# Editing an antibody against the GAT domain of TOM1-like protein 2

The surface this antibody Fv covers is a helical face of the GAT domain of human TOM1-like protein 2. Valine, methionine and leucine side chains form nonpolar patches among acidic residues and arginines. Every structure and every effect on binding described here is computed, not measured.

Target sequence: EQIARLRSELDVVRGNTKVMSEMLTEMVPGQEDSSDLELLQELNRTCRAMQQRIVELISRVSNEEVTEELLHVNDDLNNVFLRYERFER

Starting antibody: VH: QVQLVQSGAEVKKPGSSVKVSCKASGGDFIYDPHNWVRQAPGQGLEWMGGIVLVFGVTNYAQKFQGRVTITADKSTSTAYMELSSLRSEDTAVYYCARSDFPDSGGDEFSEVWGQGTTVTVSS VL: QSVLTQPPSASGTPGQRVTISCSGSSSIMGYFGVNWYQQLPGTAPKLLIYDNNKRPSGVPDRFSGSKSGTSASLAISGLQSEDEADYYCAAELELAVRRVFGGGIKLTVL

Predicted starting complex, target first:
């Protein structure tokens, strides 16, 4: 029950992270469309908010399998945030 | 079975505010996204914003930024949309909609709409 | 200004197949899925298609959806008089968080 609910949360996080990653791979700084830039900026804000939930769960969950999934999702989030910060510069 | 019941019709004067409620029964209130969509007479659907309580995420359409506030109360399973600085152009039916998160584990996606709340703005 | 473009109307006769379209920019249509909604007069919208081509339980299989690039389509086969309604596409812009609707299309049967 609680694992199924958690998996639904993670699927949403993974889906948004994937699109953010794809956008960062395809976009060229200084040549981006303004609509794409707005979407990327919104995804960054959303994904950072979702990360707060992920971090909270990591500190509270004792199941090893669930913790490993959360850590993996968190690593993916950190990766796209580093790429985003590099893109923005 | 998820049901959404919205607050009743409102008549408002220009410059005032309206707060529409949307009470959910069934489902998991904190996980399910709640969206607000309005429809002016004879017009199409217009997304206003949404809230996903479990993530603490609230988003607004740019057109309504600064005038709309979307909140949720977990203890009563009720979402709210407040629109300020009302104008005659805000006369519309306001809907709340609740959808499941996408789930690759085989859960069927569903989306439920409230009955709508008519807001009339006139002098 | 409209972000998703739909023709304002379409028509068909009972038994025929009708296809209605929805298009937008790559930033709107290129990353996430498209949903389709039916709105009968005086009622709230009802979800017909989600994630481009998936049907929720209770939606007849004569409704189908597809997306290619920046264009999405809703097809209705075996057209019935009760299919006369307004149809909206919606694009997800952030999964579970943000969406945008097309302007809607009025389908007339007969």
């Amino acid at each position: 029950e609680q694992i199924a609910r958690l998996r639904s949360e993670l699927d949403v996080v993974r889906g948004n992270t994937k699109v953010m990653s794809e956008m960062l791979t395809e976009m060229v700084p200084g040549q981006e469309d303004s609509s794409d830039l707005e979407l990327l900026q919104e995804l960054n804000r959303t994904c950072r908010a979702m990360q707060q939930r992920i971090v909270e769960l990591i500190s509270r969950v004792s199941n090893e399998e669930v913790t490993e999934e959360l850590l993996h999702v968190n690593d993916d989030l950190n990766n796209v945030f580093l790429r985003y910060e590099r893109f923005e510069r | 079975q998820v049901q959404l019941v919205q607050s009743g019709a409102e008549v408002k004067k220009p410059g005032s505010s309206v707060k529409v409620s949307c009470k959910a029964s069934g489902g998991d209130f904190i996980y399910d996204p709640h969206n607000w969509v309005r429809q002016a007479p004879g017009q199409g659907l217009e997304w206003m914003g949404g809230i996903v309580l479990v993530f603490g995420v609230t988003n607004y359409a740019q057109k309504f930024q600064g005038r709309v506030t979307i909140t949720a109360d977990k203890s009563t399973s009720t979402a709210y949309m407040e629109l300020s600085s009302l104008r005659s152009e805000d006369t519309a039916v306001y809907y709340c909609a609740r959808s499941d998160f996408p789930d690759s584990g085989g859960d069927e996606f569903s989306e439920v709409w409230g009955q709508g709340t008519t807001v009339t703005v006139s002098s | 200004q409209s972000v998703l473009t739909q023709p304002p109307s379409a028509s068909g006769t009972p038994g025929q197949r009708v296809t209605i379209s929805c298009s937008g920019s790559s930033s709107i249509m290129g990353y996430f899925g498209v949903n389709w909604y039916q709105q009968l007069p005086g009622t709230a919208p009802k979800l017909l298609i989600y994630d481009n081509n998936k049907r929720p339980s209770g939606v007849p299989d004569r409704f189908s959806g597809s997306k290619s690039g920046t264009s999405a389509s809703l097809a209705i086969s075996g057209l019935q008089s009760e299919d006369e309604a307004d149809y909206y596409c919606a694009a997800e812009l952030e999964l579970a968080v943000r969406r945008v609707f097309g302007g809607g299309i009025k389908l007339t049967v007969l």

Numbering runs sequentially along each chain, without an antibody numbering scheme. Antibody residues are marked VH or VL, and unmarked residues belong to the target. Each mutant is made from and compared with the current lead, initially the starting antibody.

## Mutant 1: VH Y31V

What happens when valine replaces this CDR-H1 tyrosine?

Prediction: VH Y31V is predicted to impair binding. The tyrosine lies against Arg5 and Glu9 and hydrogen-bonds to Glu9, whereas valine only touches Glu9. A small nonpolar side chain may be a poor match for this charged patch. The edit is dropped.

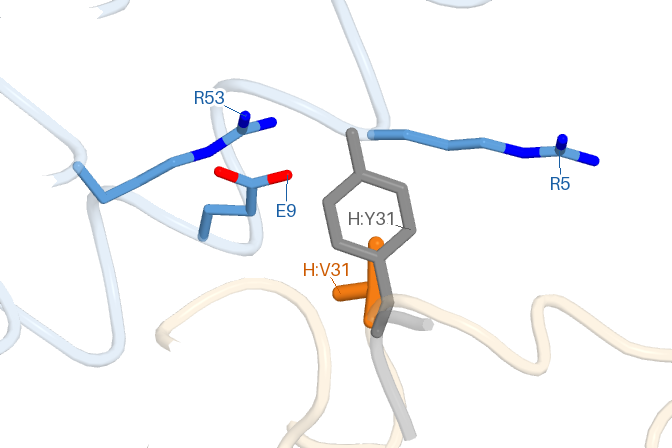
VH Y31V near Arg5, Glu9 and Arg53, with the old side chain gray, the new one orange and target residues blue. Throughout, dashed lines are the polar contacts of just the one model drawn; only those that persist from model to model count as bonds in the text.

## Mutant 2: VL G30R and VL R98L

What follows from adding an arginine to CDR-L1 and removing one from CDR-L3?

Prediction: With VL G30R and VL R98L, predicted binding is improved. VL Arg30 forms a salt bridge with Glu26, where glycine has no steady contact. VL Leu98 gives up a salt bridge to Glu42 but still rests against it. The new charge pair may help, though neither edit is tested alone. This becomes the current lead.

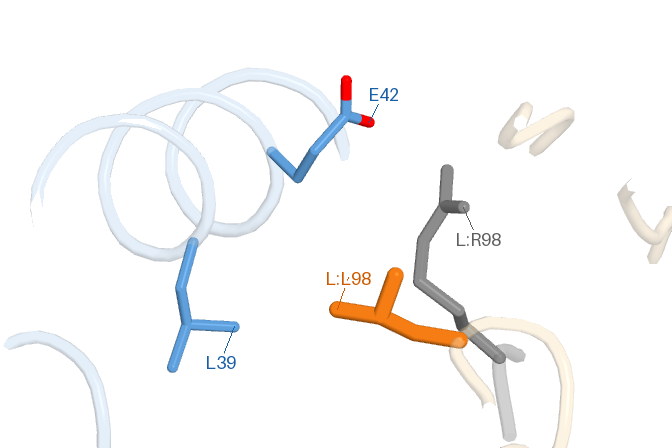
VL R98L beside Leu39 and Glu42.

## Mutant 3: VH V54Y and VH D103H

How do ring-shaped side chains fare at these CDR-H2 and CDR-H3 positions?

Prediction: VH V54Y with VH D103H is predicted to impair binding severely. In the current lead, VH Val54 grazes Glu9 and Arg53, and VH Asp103 forms a salt bridge with Arg5. The mutant cannot be placed reliably on the target, so crowding and lost charge pairing are only possible causes. Neither edit is kept.

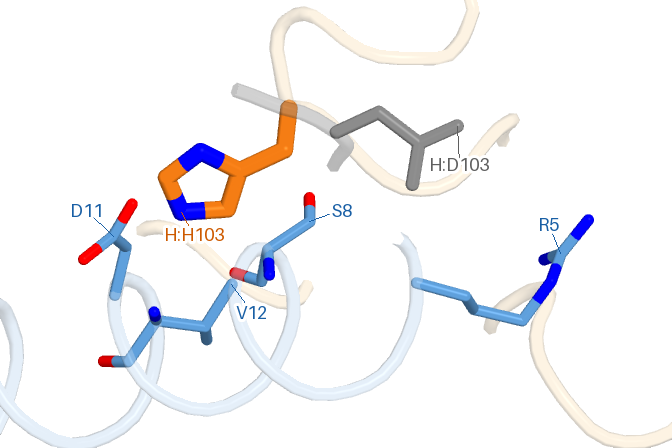
VH D103H with Arg5, Ser8, Asp11 and Val12.

## Mutant 4: VH Y31E

What does an acid do in place of VH Tyr31?

Prediction: VH Y31E is predicted to improve binding. Glutamate loses the tyrosine's contact with Glu9 and only brushes Arg5. However, Arg5 trades salt bridges with VH Asp28 and VH Asp103 for one with VH Asp32, and also meets VH Phe101. The benefit may come from this rearrangement and from extra negative charge near the arginine. The edit joins the current lead.

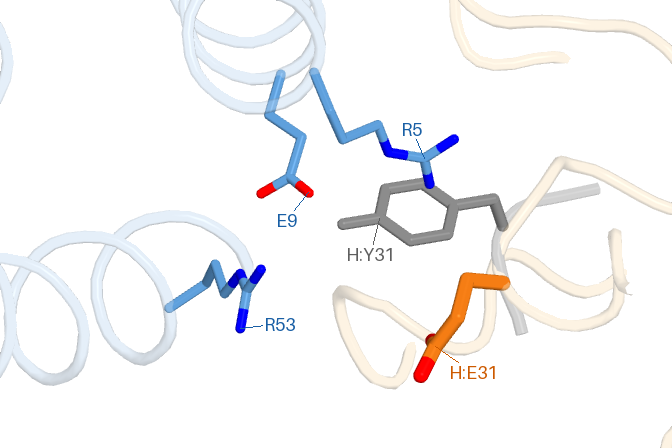
VH Y31E near Arg5, Glu9 and Arg53.

## Mutant 5: VH P102Y and VL L98W

What comes of placing a large aromatic residue in each CDR3 loop?

Prediction: VH P102Y and VL L98W leave predicted binding essentially unchanged. Tryptophan lies against Leu39 and Glu42, where leucine only skims Leu39. Tyrosine loses the proline's backbone hydrogen bond to Ser8 and most of its contact with Val12. Gains and losses may cancel, and the current lead stays.

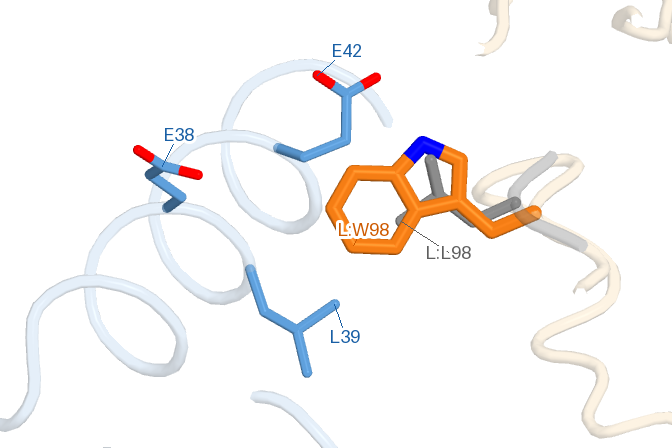
VL L98W beside Glu38, Leu39 and Glu42.

## Mutant 6: VH D32A and VH D103L

What if both aspartates become nonpolar?

Prediction: Predicted binding is reduced by VH D32A with VH D103L. Alanine loses the salt bridge to Arg5. VH Leu103 meets Ser8 and Glu9 and makes a backbone hydrogen bond to Arg5, where aspartate only grazes Ser8. These gains may not repay the lost charge pair, although the edits are not separated. Both are discarded.

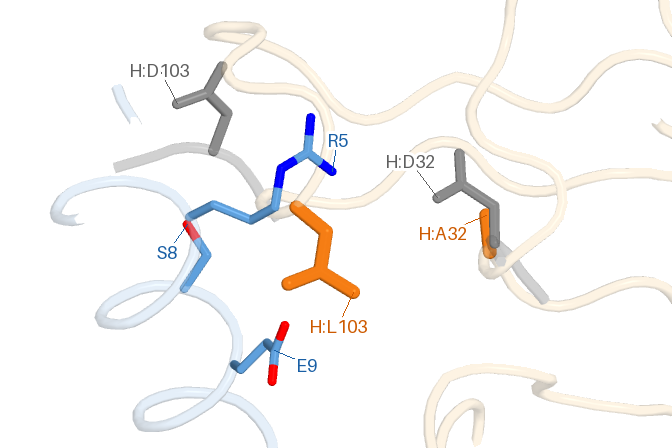
VH D103L and VH D32A near Arg5, Ser8 and Glu9, with the old binder laid onto the new pose.

## Mutant 7: VL Y31I and VL L95F

How does the interface respond when CDR-L1 loses a ring and CDR-L3 gains one?

Prediction: VL Y31I with VL L95F greatly reduces predicted binding. In the current lead, VL Tyr31 covers Val19 and Met23 and hydrogen-bonds to Glu26, while VL Leu95 touches Val12. No dependable model of the mutant complex emerges. Lost nonpolar cover or excess bulk near Val12 could be responsible, and neither edit is retained.

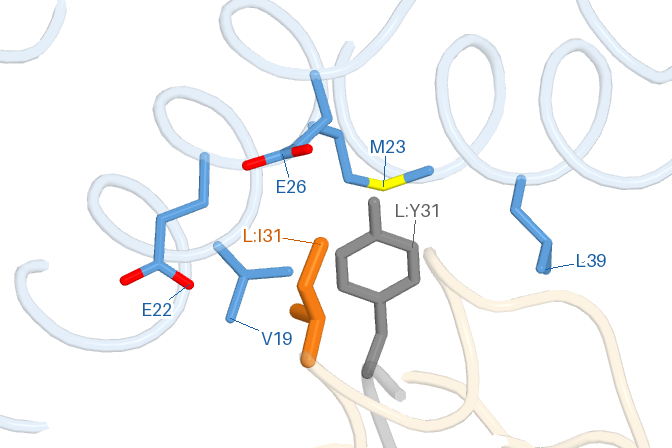
VL Y31I with Val19, Glu22, Met23, Glu26 and Leu39.

## Mutant 8: VH F101G and VL E94D

What is the effect of removing a CDR-H3 ring while shortening a CDR-L3 acid?

Prediction: VH F101G with VL E94D is predicted to impair binding strongly. VH Phe101 lies across Arg5, Ser8 and Val12, and glycine keeps none of these contacts. VL Asp94 exchanges contact with Gly15 for a backbone hydrogen bond to Asn16. The missing ring seems the likelier cause, though this pair cannot establish that. The current lead stands.

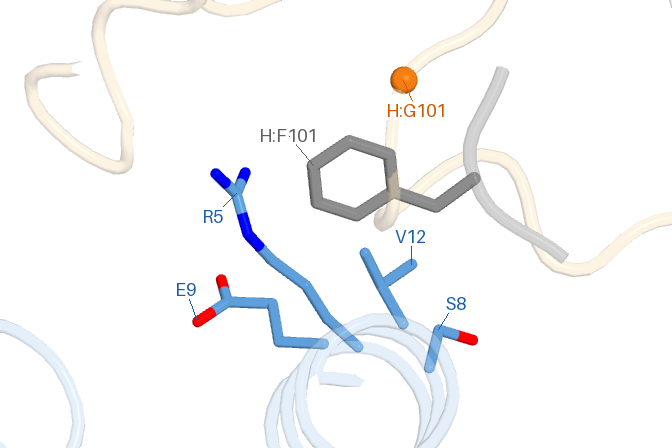
VH F101G with Arg5, Ser8, Glu9 and Val12.

## Mutant 9: VH V57I

Does an extra carbon matter at this CDR-H2 position?

Prediction: With VH V57I, predicted binding is about the same. Valine touches Thr46, whereas isoleucine reaches Ala49 and Met50, a turn further along the helix. One modest contact appears to substitute for another, and valine stays.

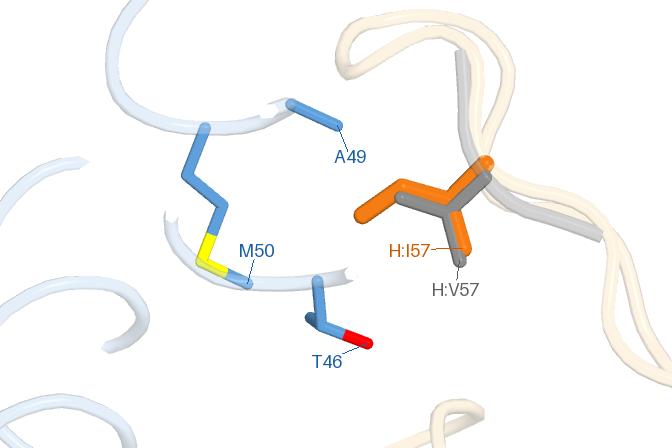
VH V57I beside Thr46, Ala49 and Met50.

## Mutant 10: VH V54E

What happens when this CDR-H2 valine becomes an acid?

Prediction: VH V54E sharply reduces predicted binding. Valine rests against Arg53, so glutamate might seem a natural partner, but the mutant has no reliable modelled placement. Glu9 is also nearby, and repulsion or the cost of burying a charge may outweigh any attraction. The edit is dropped.

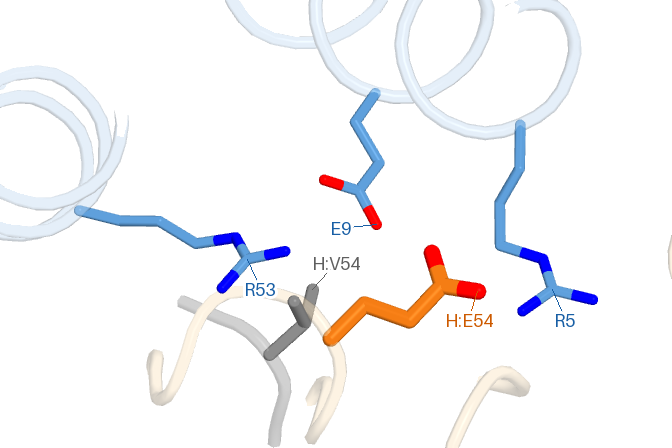
VH V54E near Arg5, Glu9 and Arg53.

## Mutant 11: VH S104L and VH D107E

How do longer side chains fare further along CDR-H3?

Prediction: VH S104L and VH D107E leave predicted binding about level. Leucine meets Arg5 and Ser8, where serine only brushes Asp11, but VH Val54 loses contact with Arg53. Neither acid at VH position 107 steadily touches the target. The contacts seem to shift without net benefit, and the pair is not kept.

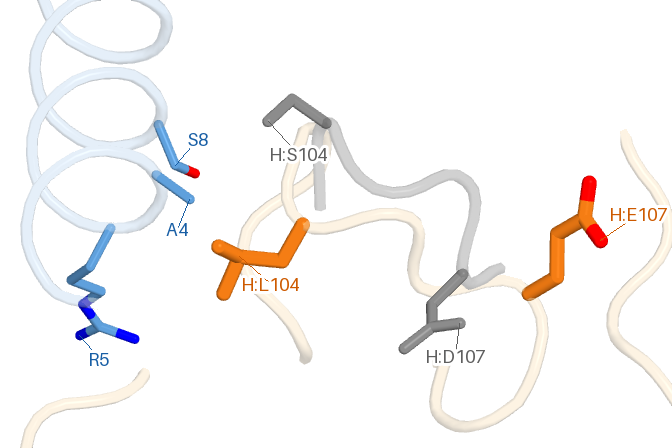
VH S104L and VH D107E with Ala4, Arg5 and Ser8, the old binder overlaid on the new pose.

## Mutant 12: VH F101G

What does this glycine do on its own?

Prediction: VH F101G alone is predicted to impair binding severely. The ring's contacts with Arg5, Ser8 and Val12 vanish, the antibody shifts, and VH Asp32 loses its salt bridge to Arg5. This suggests that the phenylalanine both covers the helix and holds neighbouring contacts in place. It stays in the current lead.

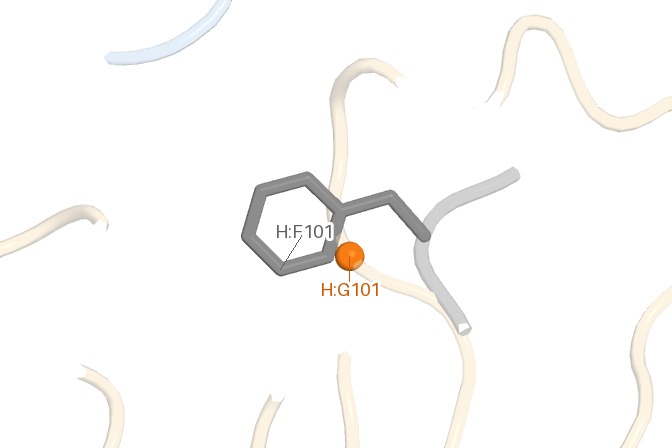
VH F101G with the old binder laid onto the new pose and no target residue close enough to draw.

## Mutant 13: VH F109Y and VL L95G

What results from adding a hydroxyl in CDR-H3 and removing a side chain in CDR-L3?

Prediction: VH F109Y with VL L95G is predicted to improve binding. Neither ring at VH position 109 makes steady target contact. VL Leu95 presses against Val12, whereas glycine lightly touches Val12, Asn16, Thr46 and Met50. Glycine may let the loop settle between the helices, but the contacts do not show which edit helps. Both enter the current lead.

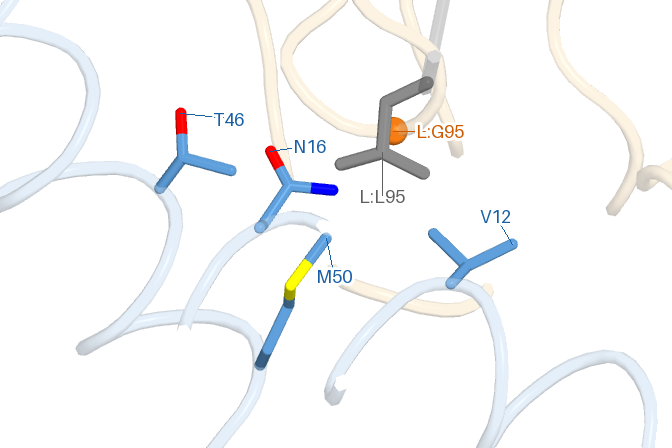
VL L95G among Val12, Asn16, Thr46 and Met50.

## Mutant 14: VH D103L and VL S27N

What do a CDR-H3 leucine and a CDR-L1 asparagine do together?

Prediction: Predicted binding is effectively unchanged by VH D103L and VL S27N. Leucine skims Ala4 and Ser8, much as aspartate skims Ser8. Asparagine preserves the serine's hydrogen bond to Asp36 and adds some contact there. Both positions appear tolerant, and neither edit is carried forward.

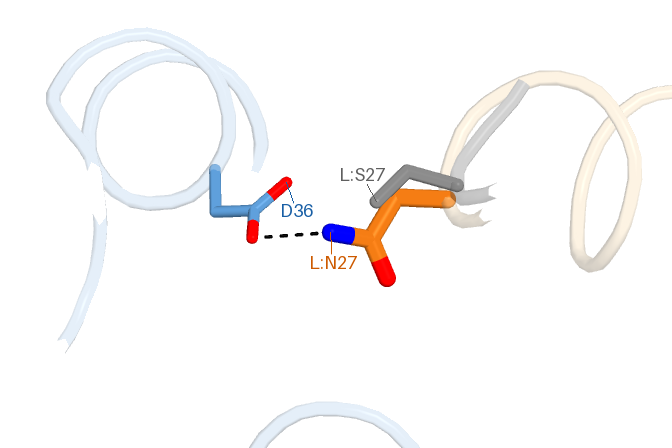
VL S27N beside Asp36.

## Mutant 15: VH F101G and VL L98R

What if the CDR-H3 glycine is paired with the original CDR-L3 arginine?

Prediction: VH F101G with VL L98R reduces predicted binding. Arginine adds a salt bridge to Glu42, which leucine simply touches. Glycine again loses Arg5 and Val12, and the bridge from VH Asp32 to Arg5 disappears. The restored charge pair apparently cannot make up for the ring, so the current lead holds.

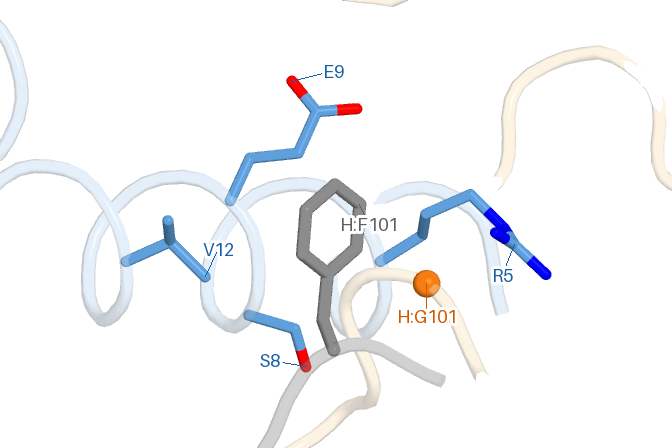
VH F101G with Arg5, Ser8, Glu9 and Val12.

## Mutant 16: VL E94V

Does the charge at this CDR-L3 position matter?

Prediction: VL E94V makes no appreciable difference to predicted binding. Glutamate only grazes Val12 and Asn16, while valine touches Gly15 and makes a backbone hydrogen bond to Asn16. The acid seems dispensable, but the edit is not adopted.

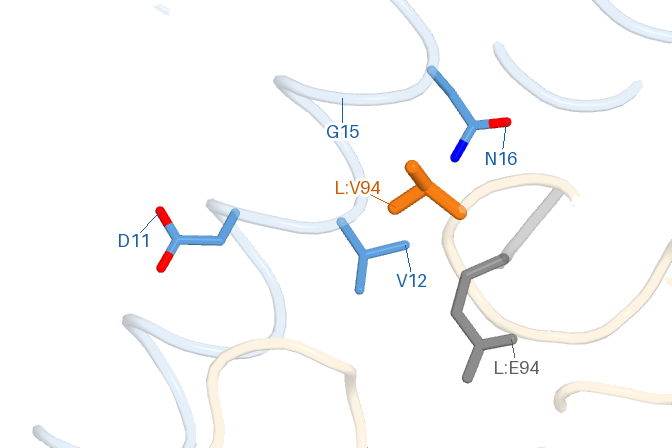
VL E94V near Asp11, Val12, Gly15 and Asn16.

## Mutant 17: VH F101R and VL R30S

What follows when CDR-H3 gains an arginine and CDR-L1 loses one?

Prediction: With VH F101R and VL R30S, predicted binding is greatly reduced. The edits remove the ring on Arg5 and Val12 and the salt bridge to Glu26. VH Arg101 might also repel Arg5, but the modelled complex is too uncertain to tell. Both are discarded.

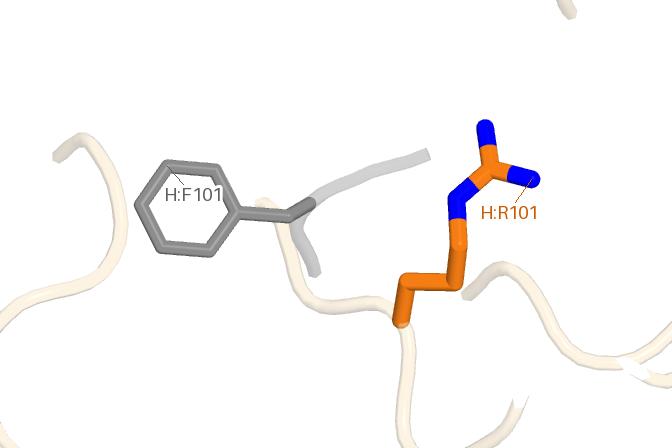
VH F101R with the old binder overlaid on the new pose and no target residue near enough to draw.

## Mutant 18: VL G95Q

How does glutamine fare in place of this CDR-L3 glycine?

Prediction: VL G95Q is predicted to impair binding strongly. Glutamine leans on Val12 and loses glycine's light contacts with Asn16, Thr46 and Met50. The antibody shifts, and Arg5 pairs with VH Glu31 instead of VH Asp32. There may be too little room for a long polar side chain, and glycine stays.

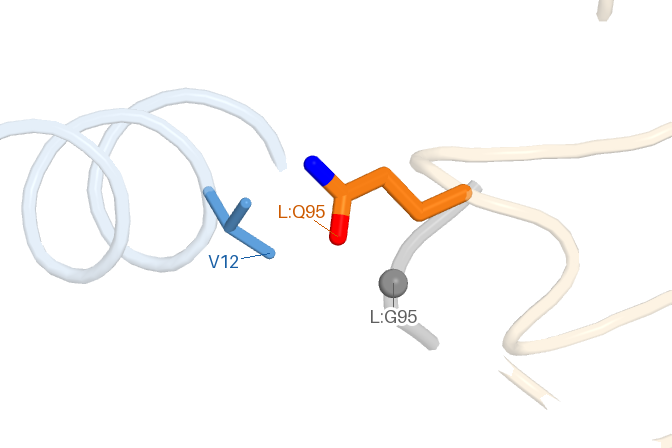
VL G95Q beside Val12, with the old binder laid onto the new pose.

## Mutant 19: VH E31Y and VL L98R

What happens when these positions revert to their starting residues?

Prediction: VH E31Y with VL L98R reduces predicted binding. Tyrosine lies against Arg5 and Glu9, and arginine regains its bridge to Glu42. Yet Arg5 leaves VH Asp32 and VH Phe101 and pairs with VH Asp28. This largely reverses the rearrangement in mutant 4 and may explain the decline, though VL Arg98 could contribute. Neither reversion is kept.

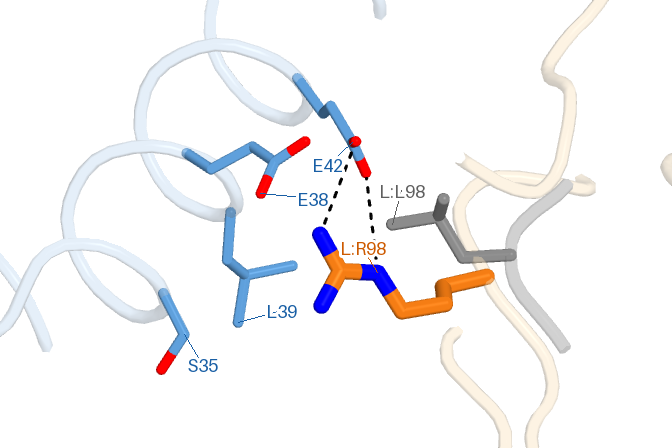
VL L98R with Ser35, Glu38, Leu39 and Glu42.

## The resulting design

The best design is mutant 13, carrying VH Y31E, VH F109Y, VL G30R, VL L95G and VL R98L. Its predicted binding is greatly improved over the start, and its interface is modelled with confidence.

Final antibody: VH: QVQLVQSGAEVKKPGSSVKVSCKASGGDFIEDPHNWVRQAPGQGLEWMGGIVLVFGVTNYAQKFQGRVTITADKSTSTAYMELSSLRSEDTAVYYCARSDFPDSGGDEYSEVWGQGTTVTVSS VL: QSVLTQPPSASGTPGQRVTISCSGSSSIMRYFGVNWYQQLPGTAPKLLIYDNNKRPSGVPDRFSGSKSGTSASLAISGLQSEDEADYYCAAELEGAVLRVFGGGIKLTVL

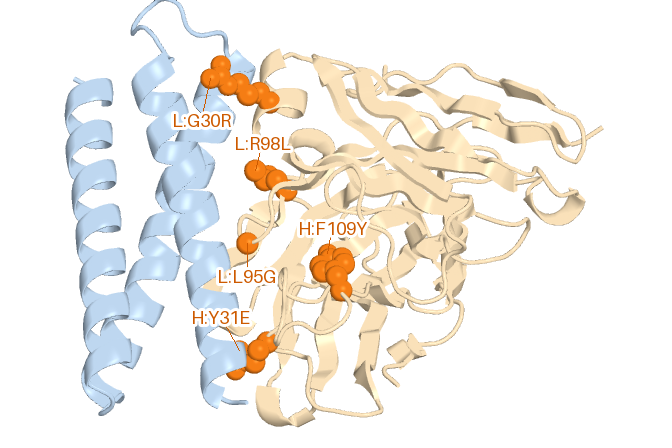
The whole final complex, with the target pale blue, the binder pale orange and side chains that differ from the start as orange spheres.

## What this target wants from a binder

The predictions favor aromatic cover around Val12. VH Phe101 has the clearest support, while VH Phe55, never edited, spans Glu9, Val12, Val13, Met50 and Arg53. On the neighbouring nonpolar patch, VL Tyr31 covers Val19 and Met23.

They also favor complementary charges at the edges: VH Glu31 and VH Asp32 near Arg5, and VL Arg30 against Glu26. Compact residues suit VH position 54 (valine) and VL position 95 (glycine), and leucine serves at VL position 98 without a salt bridge. The evidence for VH Asp32, VL Arg30, VL Tyr31 and VL Leu98 comes only from paired edits.

The predictions argue against removing the VH Phe101 ring, and against valine at VH position 31, glutamate at VH position 54 or glutamine at VL position 95. Extra contacts count for little in these models when they come at the expense of the arrangement around Arg5 and Val12.